# Shaping a nanobody against a bacterial PIN domain protein

The target is a bacterial PIN domain-containing protein: MSRHALVLDANILVRAVLGQRVFKLLDAHYRTTAFFAPDDAFADAAKYLPALFARRGLDWAAGANVLARLPALIQCVEESVYGEFEIQARQRIRDVRDWPVLASALALDCPVWTEDQDFFGSGVATWTTSTVTMYLTDTAK

The starting nanobody, numbered sequentially along its chain: DVQLQESGGGLVQAGGSLRLSCAASGSLEDFYLVGWWRQAPGKEREFVARISRSGNISLADSVKGRFTISIDSAENTLALQMNRLKPEDTAVYYCFALGGGKYWGQGTQVTVSS

Structure prediction before any mutation:
Amino acid sequence: MSRHALVLDANILVRAVLGQRVFKLLDAHYRTTAFFAPDDAFADAAKYLPALFARRGLDWAAGANVLARLPALIQCVEESVYGEFEIQARQRIRDVRDWPVLASALALDCPVWTEDQDFFGSGVATWTTSTVTMYLTDTAK
Amino acid sequence: DVQLQESGGGLVQAGGSLRLSCAASGSLEDFYLVGWWRQAPGKEREFVARISRSGNISLADSVKGRFTISIDSAENTLALQMNRLKPEDTAVYYCFALGGGKYWGQGTQVTVSS
């Protein structure tokens, strides 16, 4: 029953709502990989998605439905879990707004799924959508 | 549904020691994170110590050198050994596990008198 763990940033949550590739990866792997995201990342996704849908002429009601389903695939972690790592995380990442994602990964001792170069050199392994399948299909020994 | 049950809290003089235990209905080694948080009156719940699934240990700066966290696999219990206790350590201590969901114990009171 051992499963890998991954922390997702807000952009990956946004991509899961906007397109099919990320959502399909989540849906295919959530039983064998534990997906996490900080409460801050969920809040950011919820803040930005309506305007993004409006700019693209997309139906936000449909997008809101997808966003509401993400917690079935991705566990939300609160600041009480990752907050002690704030100082350490802020010291390791250039964009201070990403500290909750890094702090969550530090607290859970697991990699981050992100497209953001700011995680390079943070001391935490990172996976992009193009590479994450290698991690998701790596079986525990 | 996982249940967590803390024990070992109590009243102790400053400089003293206590050992907290947390029994779990599921195997502690199957969680992604197990640990201890505490909440003093009028304050937010704060991190004390955790063990990741890979066995990496992290402690809050305020307790480093004084507290030790461990898992007893045979008893399936999470322990917090608290030494050189200070009045500032007075709080309700909560066992926490992160797995298929987030699971908190009901808490055990630790009171450190001067």
């Amino acid at each position: 029953m051992s499963r890998h763990a991954l922390v997702l940033d807000a952009n990956i949550l946004v991509r899961a709502v906007l397109g099919q590739r990320v959502f399909k990866l989540l849906d295919a792997h959530y039983r064998t990989t534990a997906f996490f995201a900080p409460d801050d990342a969920f809040a950011d996704a919820a803040k930005y998605l309506p305007a993004l849908f409006a700019r693209r002429g997309l139906d936000w009601a449909a997008g809101a439905n997808v966003l509401a389903r993400l917690p079935a695939l991705i566990q939300c972690v609160e600041e009480s879990v990752y907050g002690e790592f704030e100082i350490q995380a802020r010291q390791r990442i250039r964009d201070v707004r990403d500290w909750p994602v890094l702090a969550s990964a530090l607290a859970l001792d697991c990699p981050v799924w992100t497209e953001d170069q700011d995680f390079f050199g943070s001391g935490v392994a990172t996976w992009t959508t193009s590479t994450v399948t290698m991690y998701l299909t790596d079986t525990a020994k | 549904d996982v249940q967590l049950q803390e024990s070992g809290g109590g009243l102790v003089q400053a400089g003293g020691s206590l050992r907290l235990s947390c029994a779990a209905s599921g195997s502690l080694e199957d969680f992604y994170l197990v640990g201890w948080w505490r909440q003093a009156p009028g304050k937010e719940r704060e991190f004390v110590a955790r063990i990741s699934r890979s066995g990496n240990i992290s402690l809050a700066d305020s307790v480093k050198g004084r507290f030790t966290i461990s898992i007893d696999s045979a008893e399936n219990t999470l322990a917090l050994q608290m030494n050189r206790l200070k009045p500032e350590d007075t709080a309700v201590y909560y066992c926490f596990a992160l797995g298929g969901g987030k699971y908190w114990g009901q808490g055990t009171q630790v009171t450190v008198s001067s």

Every structure and binding effect here is a computational prediction rather than a lab measurement.

## CDR contacts with the target's strands and loops

Problem, round 1: Do S58L and K102R together make binding tighter, looser or the same?

Solution: Much looser, by prediction. The binder's K102, in CDR3, forms a salt bridge with target E78 and a hydrogen bond to the C76 backbone, while its S58, in CDR2, grazes target F85. Both replacements are bulkier, so crowding is possible, but the variant has no reliable pose to show which is at fault. The starting sequence remains our working design.

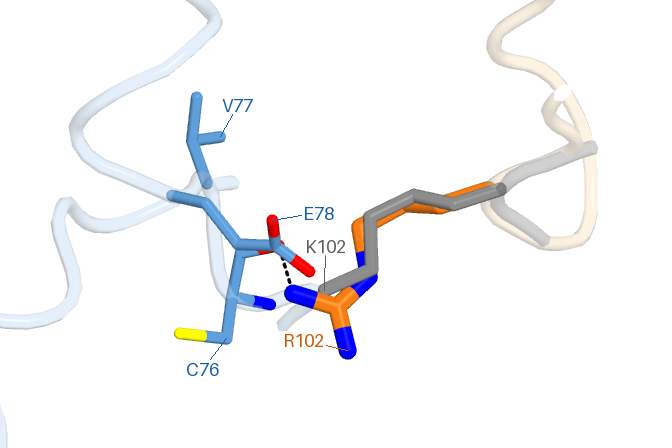
K102R near target C76, V77 and E78, with the old side chain gray, the new one orange and the target's residues blue. Dashes in these pictures mark polar contacts in a single prediction; the description keeps to bonds found in a majority of the models.

Problem, round 2: Does Y32D raise binding?

Solution: It doesn't; predicted binding is flat. In CDR1, Y32 hydrogen-bonds to target R3 and rests against R3, A5, A34 and F36. Aspartate keeps the F36 contact and forms a salt bridge with R3. The charge pair may offset the lost ring packing, though CDR3 contacts shift too. We keep Y32.

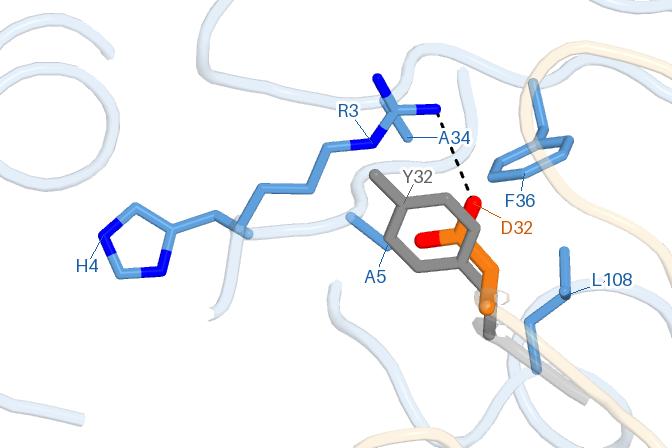
Y32D among target R3, A5, A34 and F36.

Problem, round 3: What's the effect of F96V with G100S?

Solution: Negative, in the model. Both sit in CDR3, where F96 leans on target V81 and G100 brushes target Q75. Valine may be too short, or serine may restrict a flexible turn, but no dependable pose emerges to settle it. Neither mutation stays.

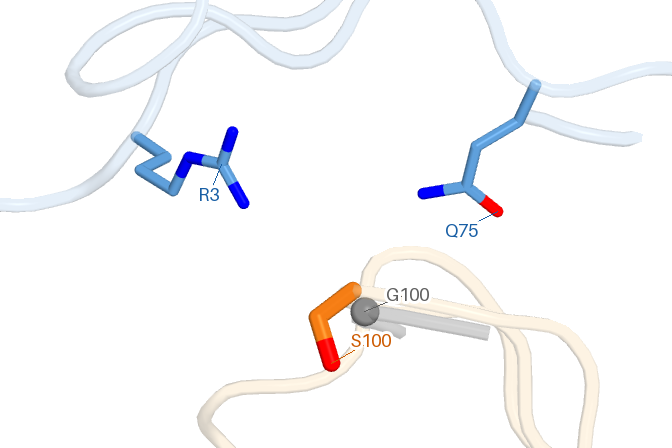
G100S near target R3 and Q75.

Problem, round 4: Would you keep or drop the variant with S54N and K102Q?

Solution: Keep it; predicted binding improves. In CDR2, S54 hydrogen-bonds to the side chain of target D109. Asparagine reaches the backbone as well, and the binder's R53 gains contacts with target L108 and D109. Q102 gives up the salt bridge to target E78, holds on to the C76 backbone and adds a hydrogen bond to Q75. Amides can both donate and accept hydrogen bonds, which plausibly suits these sites, though the credit belongs to the pair. This becomes the working design.

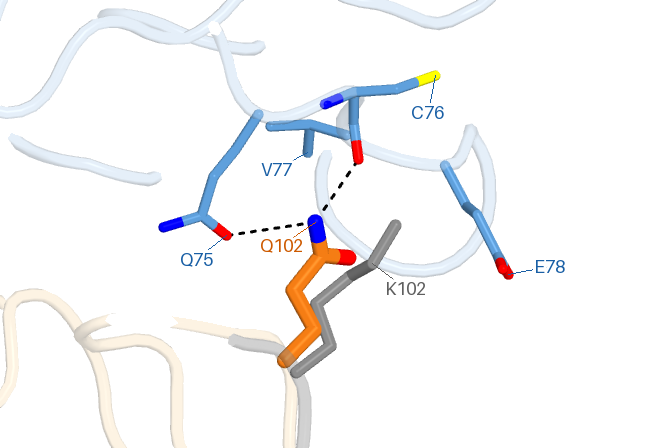
K102Q beside target Q75, C76, V77 and E78.

## CDR1, CDR2 and the target's A107–D109 stretch

Problem, round 5: Does L33N favour or disfavour binding?

Solution: It is predicted to disfavour binding strongly. L33, in CDR1, nestles against target A107 and L108 at the end of a helix. Asparagine trades that packing for a hydrogen bond to the A107 backbone, and the binder also loses contacts with target V81, F85 and D109. A polar bond seems a poor substitute for hydrophobic cover here, so leucine stays.

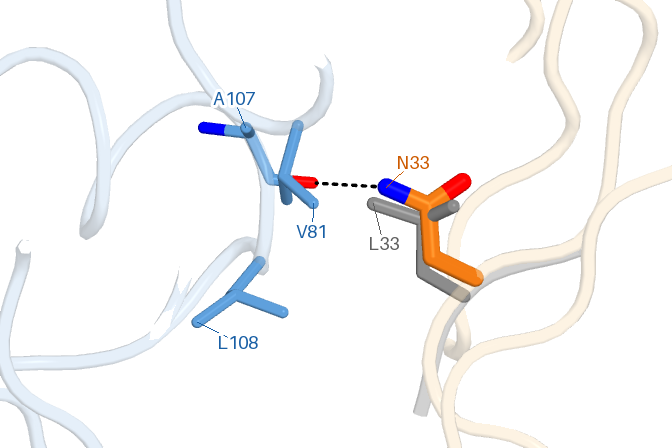
L33N near target V81, A107 and L108.

Problem, round 6: What's your verdict on N56T: tighter, looser or the same?

Solution: Far looser, as modelled. N56, in CDR2, hydrogen-bonds to target D109, whereas threonine hardly reaches it. The binder's L33 and R53 lose contacts along the same stretch. Threonine is polar too, but its shorter, branched side chain probably puts the donor in the wrong place. We keep N56.

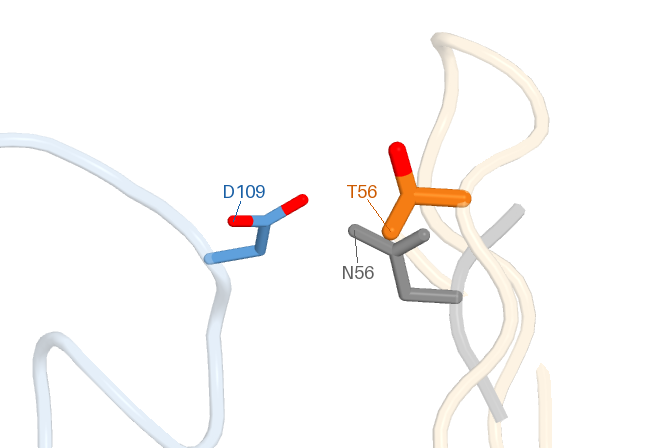
N56T beside target D109.

Problem, round 7: Does D30I raise binding?

Solution: It doesn't; computed binding barely moves. D30, in CDR1, only skims target R3, and isoleucine finds no lasting partner. The binder loses its R53 contact with target L108 and its Q102 bond to target Q75 at no evident cost. Position 30 looks peripheral, and we leave it alone.

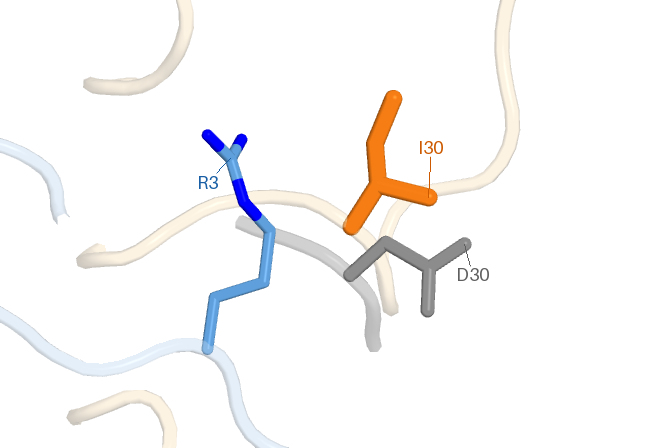
D30I near target R3.

Problem, round 8: What effect do D30T and N56K have together?

Solution: Negative, the prediction says. T30 just grazes target M1. K56 replaces the hydrogen bond to target D109 with a salt bridge, but the binder's S52 loses its hold on D109, and its L33 slips off target A107. The long lysine may disrupt the small polar groups around the aspartate, although D30T could contribute. We drop both.

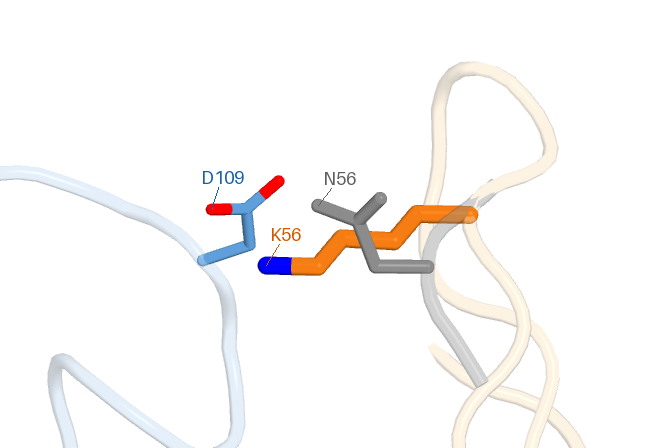
N56K beside target D109.

## The target's N-terminus and Q75 strand

Problem, round 9: Would you keep or drop Y32L combined with G100D?

Solution: Keep it; modelled binding improves. Where tyrosine covers target R3, A5, A34 and F36, leucine settles against S2, H4 and A5, and the binder's F31 picks up target M1. D100 turns a glancing contact with target Q75 into a hydrogen bond through its own backbone. Some contacts with target A107–D109 fade. A closer N-terminal fit or a better-seated CDR3 could explain the gain, and both mutations join the working design.

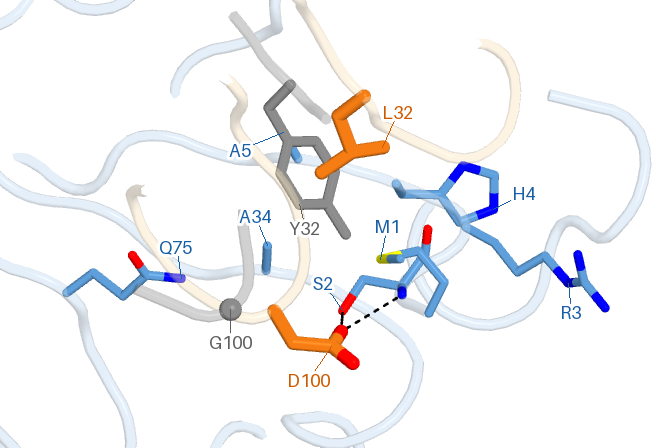
Y32L and G100D with target M1 to A5, A34 and Q75.

Problem, round 10: Do N56S and Q102E together favour or disfavour binding?

Solution: They heavily disfavour it, by prediction. Serine loses the hydrogen bond and packing that N56 makes with target D109. Glutamate loses both of Q102's bonds, to target Q75 and the C76 backbone, perhaps because a carboxylate cannot donate hydrogen bonds as an amide does. Either loss could be responsible, and neither mutation is kept.

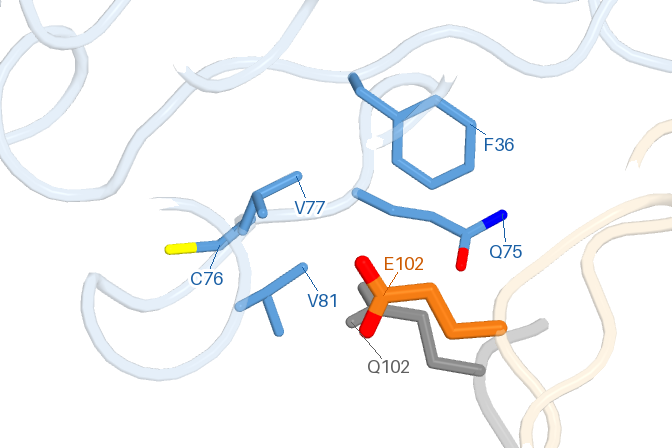
Q102E near target F36, Q75, C76, V77 and V81.

Problem, round 11: Is binding tighter, looser or the same with G101P?

Solution: Much looser, in the model. Glycine and proline both make only faint contact with target Q75, so the contacts don't explain the drop. Proline's rigid ring and missing backbone NH may be incompatible with this CDR3 turn. G101 stays.

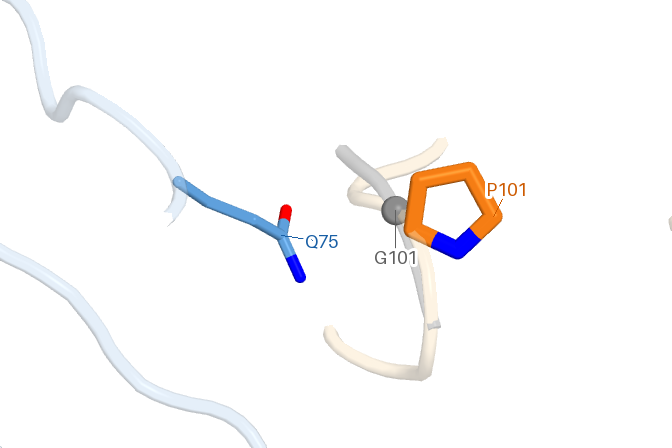
G101P near target Q75.

Problem, round 12: Does R53Q raise binding?

Solution: It does, as computed. R53, in CDR2, hydrogen-bonds to the backbone of target S2 and R3. Glutamine keeps the R3 bond and lies against S2. Elsewhere, the binder's S58 gains target F85 while its F31 lets go of target M1. Removing a positive charge beside the target's R3 may be what helps. Q53 enters the working design.

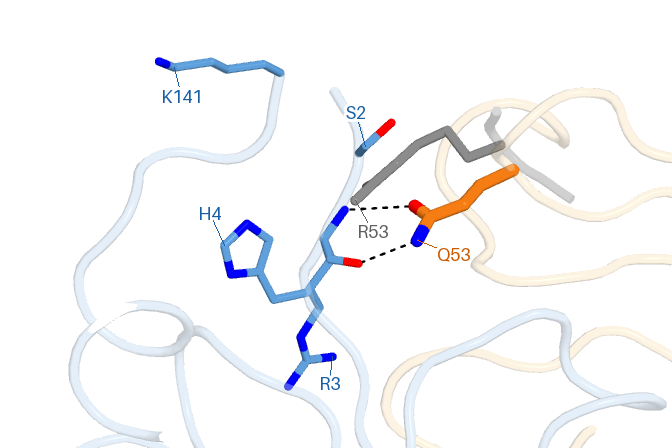
R53Q near target S2, R3, H4 and K141.

## From the target's F85 loop across to D109

Problem, round 13: What does S58A do to binding?

Solution: Positive is the predicted effect. Serine and alanine both sit against target F85, but losing the hydroxyl probably makes a better match for that nonpolar ring. The framework also shifts around target E84: the binder's E46 moves away, while its D61 adds a backbone hydrogen bond despite bringing a negative charge close. We carry A58 forward.

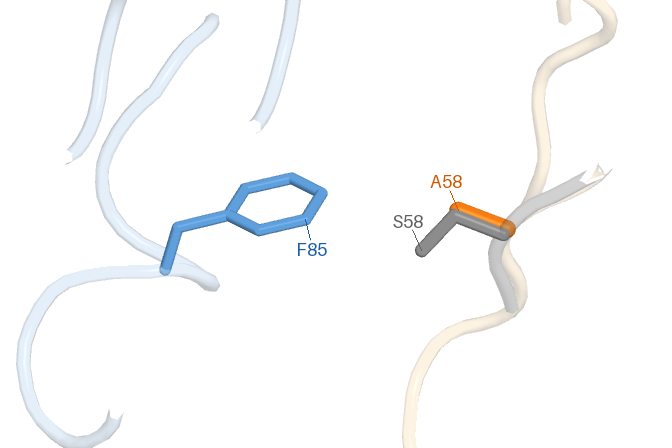
S58A against target F85.

Problem, round 14: Would you keep or drop the variant with L32F and N56S?

Solution: Drop it; predicted binding suffers. In the working design, L32 now touches target R3, A5 and F36, and phenylalanine adds A34. The binder's D100 also gains a salt bridge to target R3. But S56 scarcely meets target D109, and the framework loses contacts with target E84. Round 6 makes the loss of N56 the likelier cause, though L32F is untested alone.

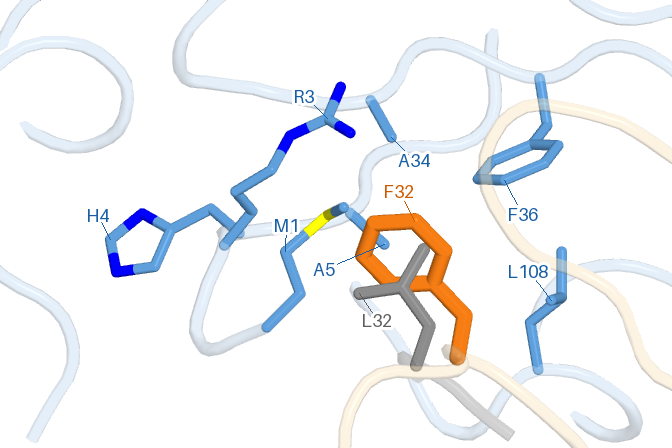
L32F among target R3, A5, A34 and F36.

Problem, round 15: Does L33M favour or disfavour binding?

Solution: It does neither, by prediction. Leucine packs against target L108, while methionine touches A107 and L108 only lightly. Set beside L33N, this suggests that staying nonpolar matters more than exact shape. The working design keeps leucine.

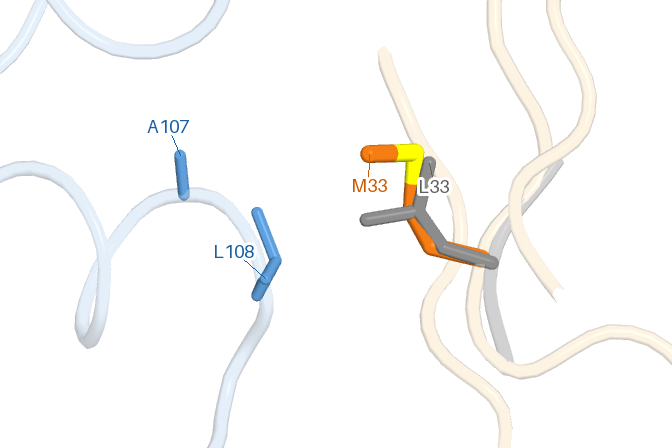
L33M beside target A107 and L108.

Problem, round 16: What's your verdict on S52N: tighter, looser or the same?

Solution: Far looser, as modelled. S52, in CDR2, tucks against target D109 and hydrogen-bonds to it, while asparagine barely makes contact. The binder also loses contacts with target L108, F85 and the L106 backbone, and new ones with V81 and R3 don't compensate. The larger amide probably doesn't fit and pushes the surfaces apart. S52 stays.

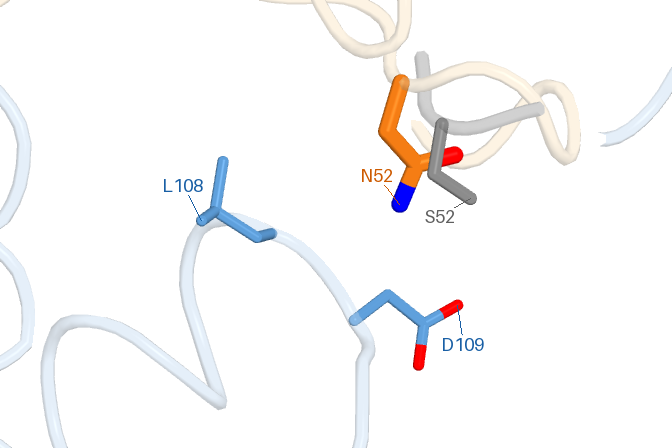
S52N near target L108 and D109.

## What this target wants

The best design comes from round 13 and carries Y32L, R53Q, S54N, S58A, G100D and K102Q. It has a confidently modelled interface and is predicted to bind far better than the start.

Its sequence is: DVQLQESGGGLVQAGGSLRLSCAASGSLEDFLLVGWWRQAPGKEREFVARISQNGNIALADSVKGRFTISIDSAENTLALQMNRLKPEDTAVYYCFALGDGQYWGQGTQVTVSS

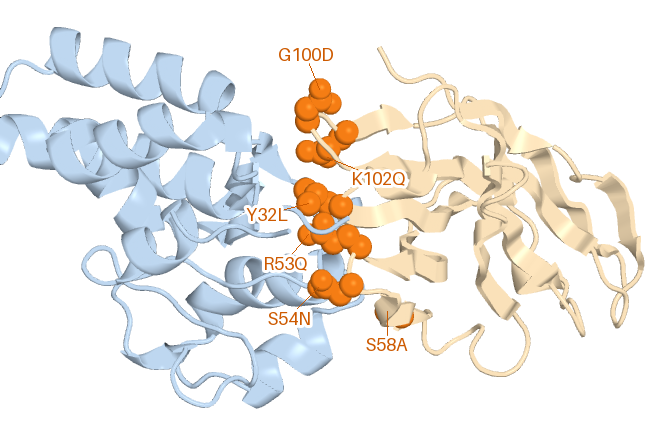
The final complex, with the target pale blue, the binder pale orange and the side chains that differ from the start as orange spheres.

Around target D109, the predictions favour neutral hydrogen-bond donors of just the right size: binder S52, N54 and N56. Every variant that replaces S52 or N56 fares worse, even one that gains a salt bridge.

They also favour nonpolar side chains at binder position 33, against target L108, and at 58, where a small alanine meets target F85. Position 32 is more forgiving, with leucine covering target R3, A5 and F36 in the best design. Glutamines at binder positions 53 and 102 supply hydrogen bonds to the target's R3 backbone and to Q75 and C76.

The other binder contacts are untested by mutation: W37 with target S80 and V81, F47 with E84 and F85, R50 with the L106 and A107 backbone, L98 with F36 and L108, G99 with Q75, and A60 and D61 with E84.

On the binder, the predictions argue against asparagine at 33 or 52, threonine at 56 and proline at 101. Bulk at 58 and arginine or glutamate at 102 are also suspect, though each appears only alongside another mutation.